The target is an ArpU family phage transcriptional regulator from Lentilactobacillus hilgardii.

Target sequence: MSTETINHQINQGATIKKAKQFLKEYDSWHLTTLRLRQASQIRVLSPVEEKQLAKASFECQVRQKTLDVMRETDDVSSLLADLLRWRYLCHWTVPKICQQLADKYQLGYLSERTYMRYQNHAILNFAILCPIDLLIQKN

Starting minibinder sequence: EKLSSSEEAEEFEKALIREAEKAKEEGDKEKIQKIIIILFFILLFFLERGNRKEAKKAYKAFRKVKEIEYQ

This is the structural model for those sequences.
């Protein structure tokens, strides 16, 4: 995945901050889908509730599918997608993610400093790939 | 249903790129964002069916339109 043109035009720090918040919002959208799907099993949802479920489902899906696309790009992007999924969708601790990444990708040991560098890179790549506009331009 | 042949998908993707270039000239950022979303879902359509060749084409179109905003 070549991102060279976009990387020169964006404020990487601001973009990472916005995309990180976007990823953190997954929990709220996911909870909304669970509540409304459970309700739909015992009653008919109102038109407003159907629209809310569709919106929450889209918000969950766009995050998940962006990570799926990252996973299919190459081995580095697959590692970065796993990191984001485990951190933001599964809520694994940093030590657990470091251990699992090291085991799966045969890295031996993954330091916290290296993890943070990978995380920032992963978030930036996510923002570049995501169809929702998460990119902050340089001024 | 919507994208039953690769020729239809490729022509549609090329048309979307041309529309995005026109929208850039007109300063219509909203239209460019709509096109990006459409291309992303075309990409997903092919990925979910295991059609990696068509998924790569859709990905290139998606990336090209996303880059237009920043040229």
């Amino acid at each position: 995945m070549s991102t060279e043109t976009i990387n020169h035009q964006i404020n990487q720090g601001a973009t990472i901050k916005k995309a990180k918040q976007f990823l953190k919002e997954y929990d709220s959208w996911h909870l909304t889908t669970l509540r409304l799907r459970q309700a739909s099993q015992i009653r008919v949802l109102s038109p407003v509730e159907e629209k809310q479920l569709a919106k929450a489902s889209f918000e969950c899906q766009v995050r998940q599918k962006t990570l799926d696309v990252m996973r299919e790009t190459d081995d580095v992007s697959s590692l970065l997608a796993d990191l984001l999924r485990w951190r933001y969708l599964c809520h694994w601790t940093v030590p657990k993610i470091c251990q699992q990444l090291a085991d799966k990708y045969q890295l031996g040991y993954l330091s916290e400093r290296t993890y943070m560098r990978y995380q920032n890179h992963a978030i930036l790549n996510f923002a570049i790939l995501c169809p929702i506009d998460l990119l902050i331009q340089k001024n | 249903e919507k994208l039953s042949s690769s020729e239809e998908a490729e022509e549609f993707e090329k048309a979307l790129i041309r529309e995005a270039e026109k929208a850039k000239e007109e300063g219509d950022k909203e239209k460019i964002q709509k096109i990006i979303i459409i291309l992303f879902f075309i990409l997903l359509f092919f990925l979910e069916r295991g059609n990696r060749k068509e998924a790569k084409k859709a990905y290139k179109a998606f990336r090209k339109v996303k880059e237009i905003e920043y040229q």

All structures and binding effects described here, however plausible, are computed rather than measured.

Scoring the first candidate, F40A, suggests far poorer binding than that of the template, the best design so far, which at this point is the starting sequence. Phe40, in binder helix 2, lies against the target's Lys65, Thr66, Val69 and Pro131. Alanine probably cannot fill that space, and no reliable complex is predicted.

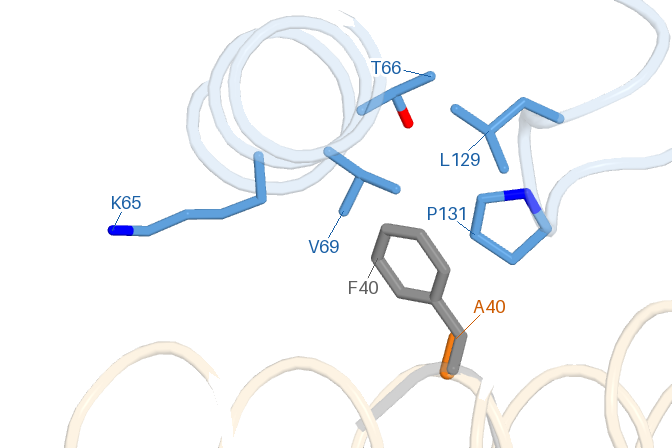
F40A laid onto the template's pose near target Lys65, Thr66, Val69 and Pro131, with the old side chain gray, the new one orange and target residues blue. Each close-up shows one of several predicted models, with close polar atoms joined by dashes; the text counts only contacts that most of the models share.

Together, I36F, R63F and E67K leave predicted affinity about unchanged. In helix 3, Phe63 trades arginine's hydrogen bond to the backbone of target Ser2 for packing against Met1, Thr3, Ile6, Ile128 and Leu129. However, binder position 36 loosens its hold on target Pro131, and position 67 leaves Ile6. Gains and losses may cancel, and the template stays.

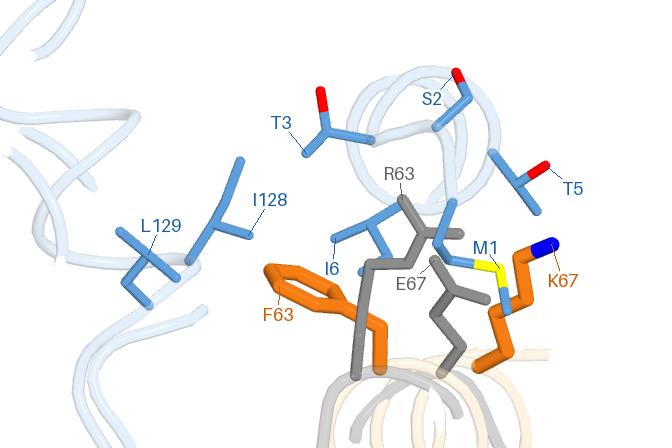
R63F and E67K near target Met1, Ser2, Ile6, Ile128 and Leu129.

With Q33E, L47S and E67M, the modelled interaction suffers. In the template, Leu47 covers target Val69 and Glu67 meets target Ile6, while Gln33 only grazes the surface. A small, polar serine may cover Val69 poorly, but the candidate's placement is uncertain and no single change can be blamed.

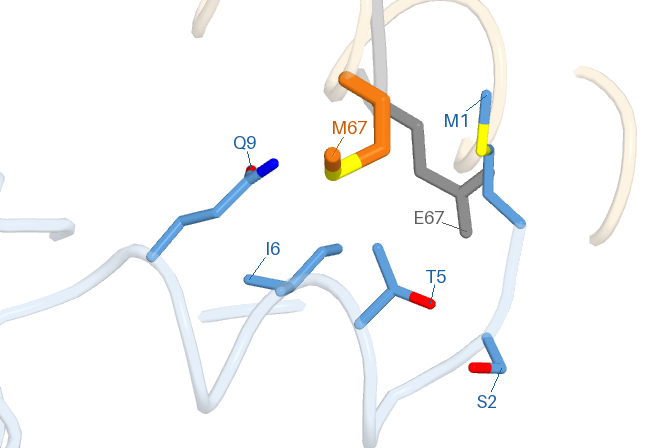
E67M near target Met1, Ser2, Thr5, Ile6 and Gln9.

The candidate carrying Q33H, F40H and E48G is predicted to underperform the template by a wide margin. It puts a more polar ring at position 40, removes Glu48's salt bridge to target Lys65 and introduces glycine, which tends to destabilize helices. Any of these could explain why no convincing complex emerges.

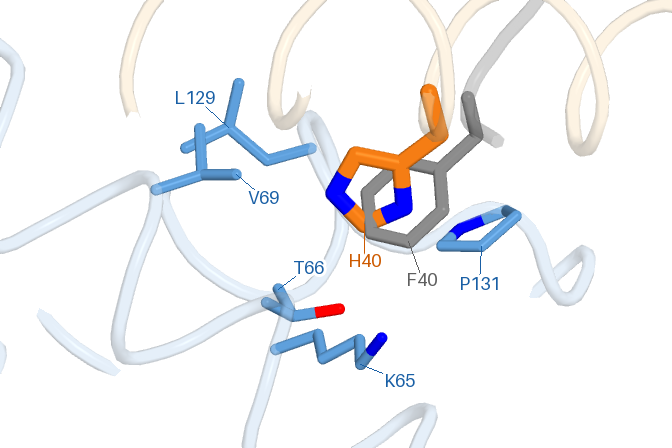
F40H near target Lys65, Thr66, Val69, Leu129 and Pro131.

Swapping in I37Y, Y59F and E67I is expected to leave a weaker binder. The template's Ile37 and Tyr59 only brush target Pro131 and Leu129, respectively, and Glu67 rests on Ile6. Without a dependable bound structure, the contacts do not explain the loss.

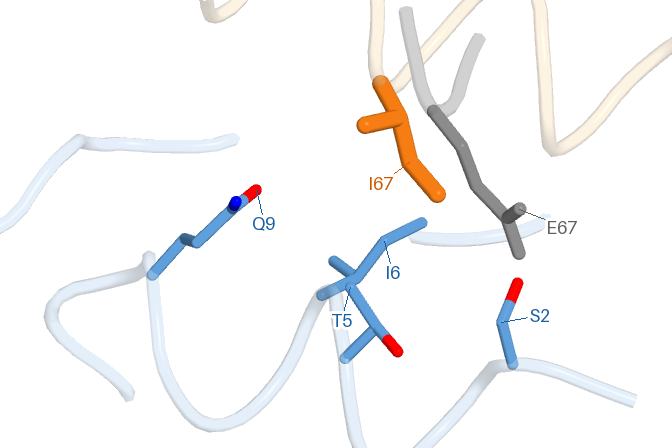
E67I near target Ser2, Thr5, Ile6 and Gln9.

In terms of predicted binding, F62L is a step backward. Phe62 in helix 3 sits against target Leu129 and Pro131. Leucine is also hydrophobic, but probably lacks the breadth to cover both, and its binding arrangement is uncertain. The starting design remains the template.

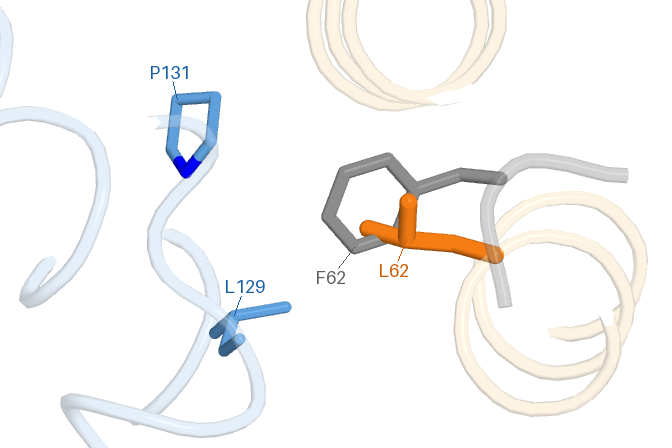
F62L beside target Leu129 and Pro131.

Scoring R63M with Y70R suggests better binding. Met63 replaces the hydrogen bond to target Ser2 with nonpolar contact to Ile6, while Arg70 keeps target Leu135 but gives up tyrosine's packing on Gln9 and Gln137. Helix 2 contacts also shift: Ile37 takes over target Phe58 from Phe41, Leu47 reaches target Glu72, and Glu48 loses its salt bridge. Neither change can be credited alone, and both enter the template.

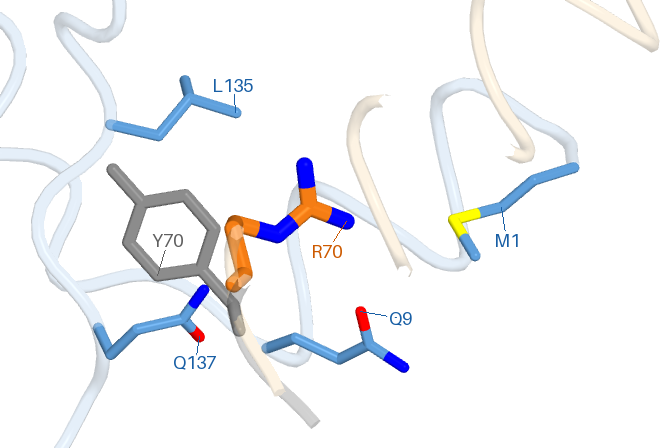
Y70R near target Met1, Gln9, Leu135 and Gln137, with the old binder laid onto the new pose.

Here is what E69L does to this binder: it raises predicted affinity. Glu69, in helix 3, holds a negative charge close to target Asp133. Leucine hardly touches that residue, so the benefit probably comes from relieving repulsion. The change is carried forward.

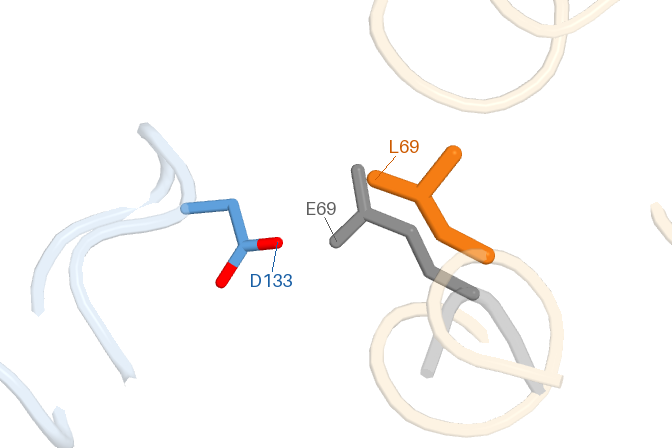
E69L beside target Asp133.

The computed interaction between the target and the E67V candidate is essentially unaffected. Glu67 has no steady partner in this template, whereas valine meets target Ile6. Binder Glu48 regains its salt bridge, but Phe41 and Leu44 lose packing, perhaps offsetting the gains. The change is not kept.

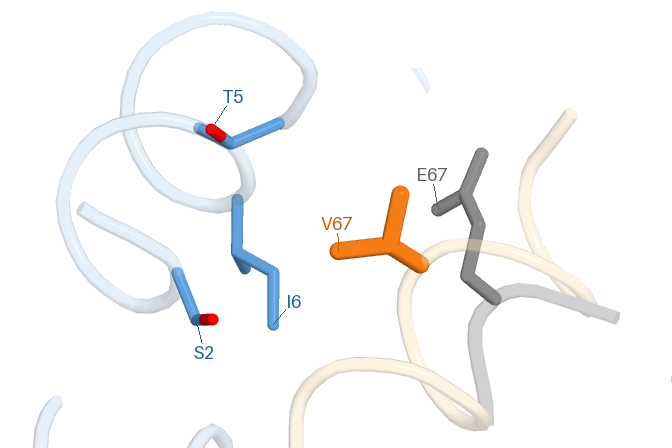
E67V near target Ser2, Thr5 and Ile6.

The binder carrying L44K and R70Q falls far short of the template in predicted binding. Leu44 in helix 2 lies against target Lys65, Asp68 and Val69, and Arg70 now against Leu135 and Gln137. A lysine beside Lys65 may be repelled, and glutamine shortens the reach of position 70, but no trustworthy complex is available to separate these effects.

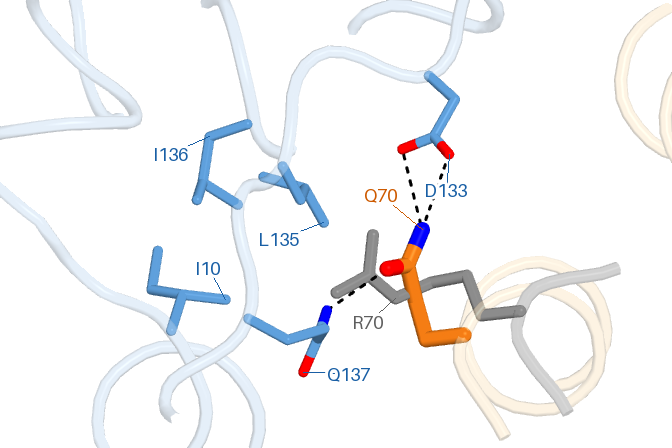
R70Q near target Ile10, Asp133, Leu135, Ile136 and Gln137.

Introducing F41L and L47D is expected to make a much weaker binder. In the template, Phe41 contacts target Lys65, and Leu47 contacts Val69 and Glu72. Aspartate would put a negative charge beside a hydrophobic residue and an acidic one. That mismatch is a plausible cause, although F41L may contribute and the binder cannot be placed reliably.

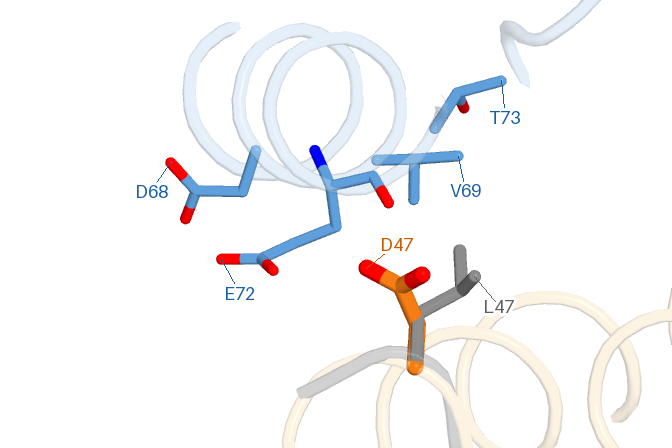
L47D laid onto the template's pose near target Asp68, Val69, Glu72 and Thr73.

For modelled binding, F40M is neither a clear gain nor a loss. Methionine retains target Lys65 and Pro131 but lets go of Thr66 and Val69, while binder Ile37 picks up Pro131. Set beside the alanine result, this suggests that position 40 needs hydrophobic bulk more than an aromatic ring. The template keeps Phe40.

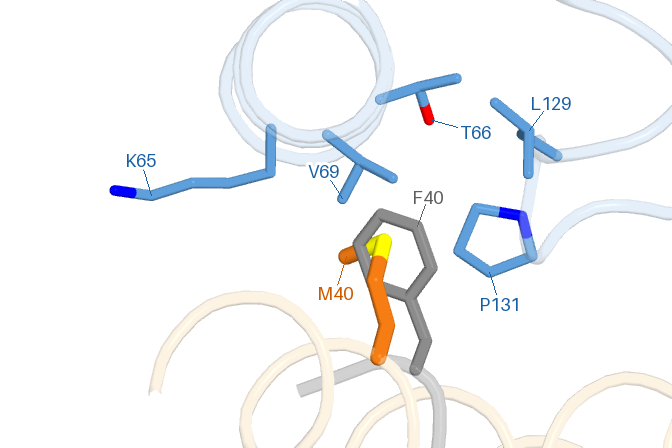
F40M near target Lys65, Thr66, Val69, Leu129 and Pro131.

Scoring F12A suggests better binding to the target. Position 12 lies in helix 1, where neither side chain makes steady contact with the target. The contacts do not explain the gain, though an effect on the binder's own helix packing is possible. Ala12 joins the template.

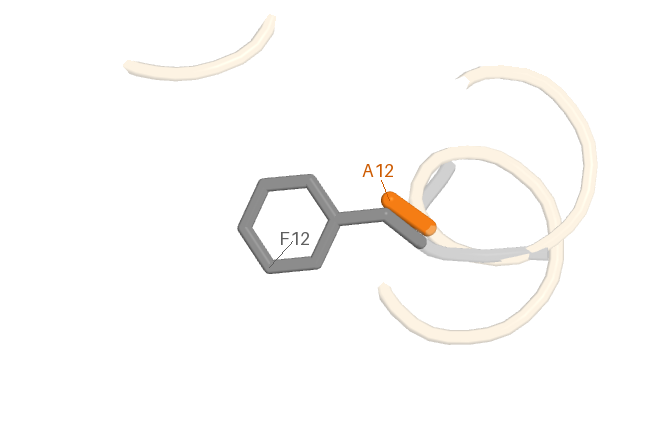
F12A, with no target residue close enough to be drawn.

The L43H change lowers predicted affinity. Both side chains at this helix 2 position only skim target Val69, but the candidate loses a hydrogen bond from binder Arg52 to the backbone of target Thr73. A polar ring may suit the nonpolar surroundings less well, and Leu43 stays.

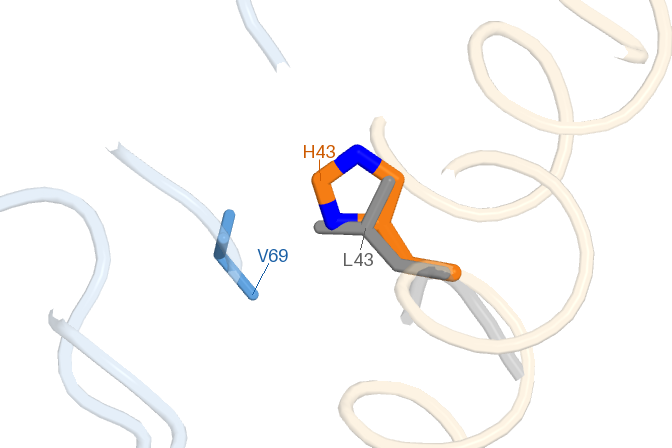
L43H beside target Val69.

The modelled interaction between the target and the L44F candidate suffers. Phenylalanine keeps leucine's contacts with target Lys65 and Asp68 but loses Val69, and binder Met63 parts from target Ile6. The larger, rigid ring may prevent the helix from seating well.

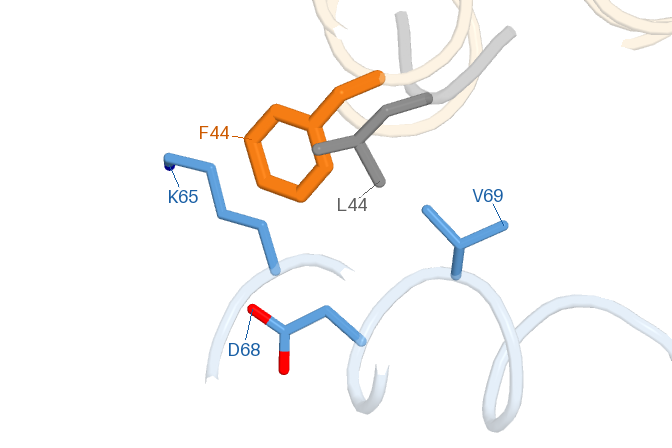
L44F near target Lys65, Asp68 and Val69.

The candidate carrying L44V is predicted to outperform the template by a wide margin. Valine keeps only Lys65 of leucine's target partners, and Met63 again leaves Ile6, but nearby binder residues gain. Leu43 settles on target Val69, Glu48 forms a salt bridge with Lys65, and Arg52 exchanges its hydrogen bond to Thr73 for a salt bridge with Glu72. A compact nonpolar side chain seems to let its neighbours fit better, and Val44 is adopted.

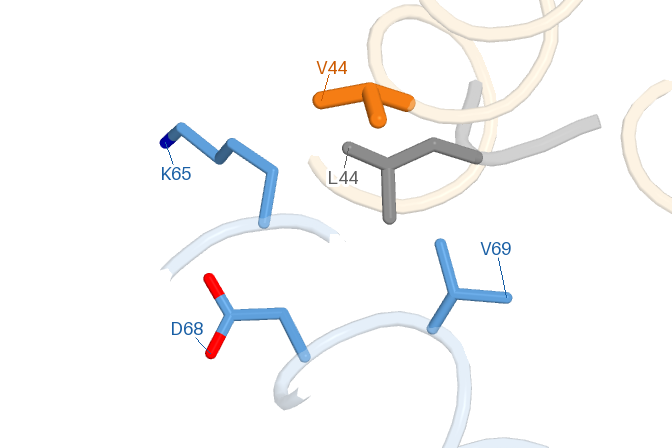
L44V near target Lys65, Asp68 and Val69.

Swapping in R52K, Y59F and L69R is expected to give a stronger binder. Lys52 gives up the salt bridge to target Glu72, and Phe59 rests on target Leu129 as tyrosine does. Arg69 lies against target Asp133, forms a salt bridge with it and hydrogen bonds to the backbone of Pro131. Charge pairing is a likely contributor, consistent with E69L, though its effect is not isolated. All three changes are kept.

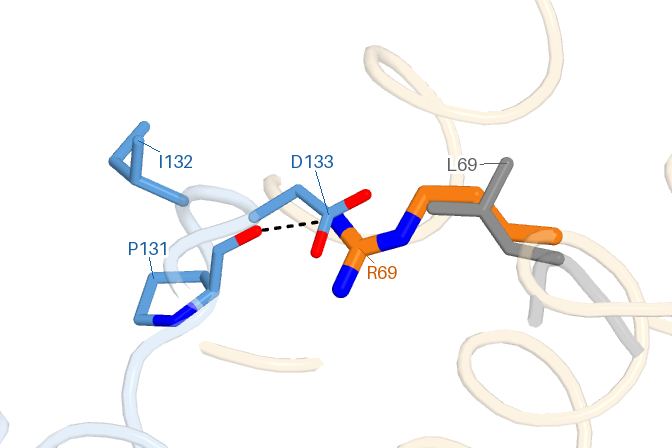
L69R near target Pro131, Ile132 and Asp133.

This last candidate is the best overall, with a confidently modelled interface and far better predicted binding than the start. Relative to the starting sequence, it carries F12A, L44V, R52K, Y59F, R63M, E69R and Y70R.

Final sequence: EKLSSSEEAEEAEKALIREAEKAKEEGDKEKIQKIIIILFFILVFFLERGNKKEAKKAFKAFMKVKEIRRQ

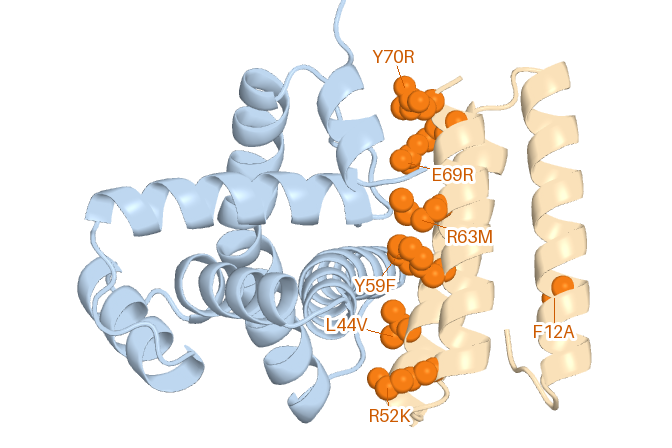
The final complex, with the target pale blue, the binder pale orange and side chains that differ from the start as orange spheres.

The predictions favor a binder whose helix 2 lays a hydrophobic face across the target's Phe58, Lys65, Val69 and Pro131. Binder position 40 needs a large nonpolar side chain, phenylalanine or methionine, supported by Ile36, Ile37 and Phe41. Leucine suits positions 43 and 47, while position 44 does best with the smaller valine, alongside a salt bridge from Glu48 to target Lys65.

On helix 3, they favor aromatic residues at 59 and 62 against target Leu129, with Lys66 bonding to the target backbone at residues 128 to 130. Position 69, facing target Asp133, fares better uncharged than acidic, and the best design has arginine there, with Arg70 reaching target Met1, Gln9 and Gln137.

The changes to avoid are alanine at 40, leucine at 62, histidine at 43 and phenylalanine at 44. Polar or charged residues at 40, 44 and 47 also look unfavorable, although that evidence comes only from combined changes. Added hydrophobic contact near the target's N-terminus does not reliably improve predicted binding.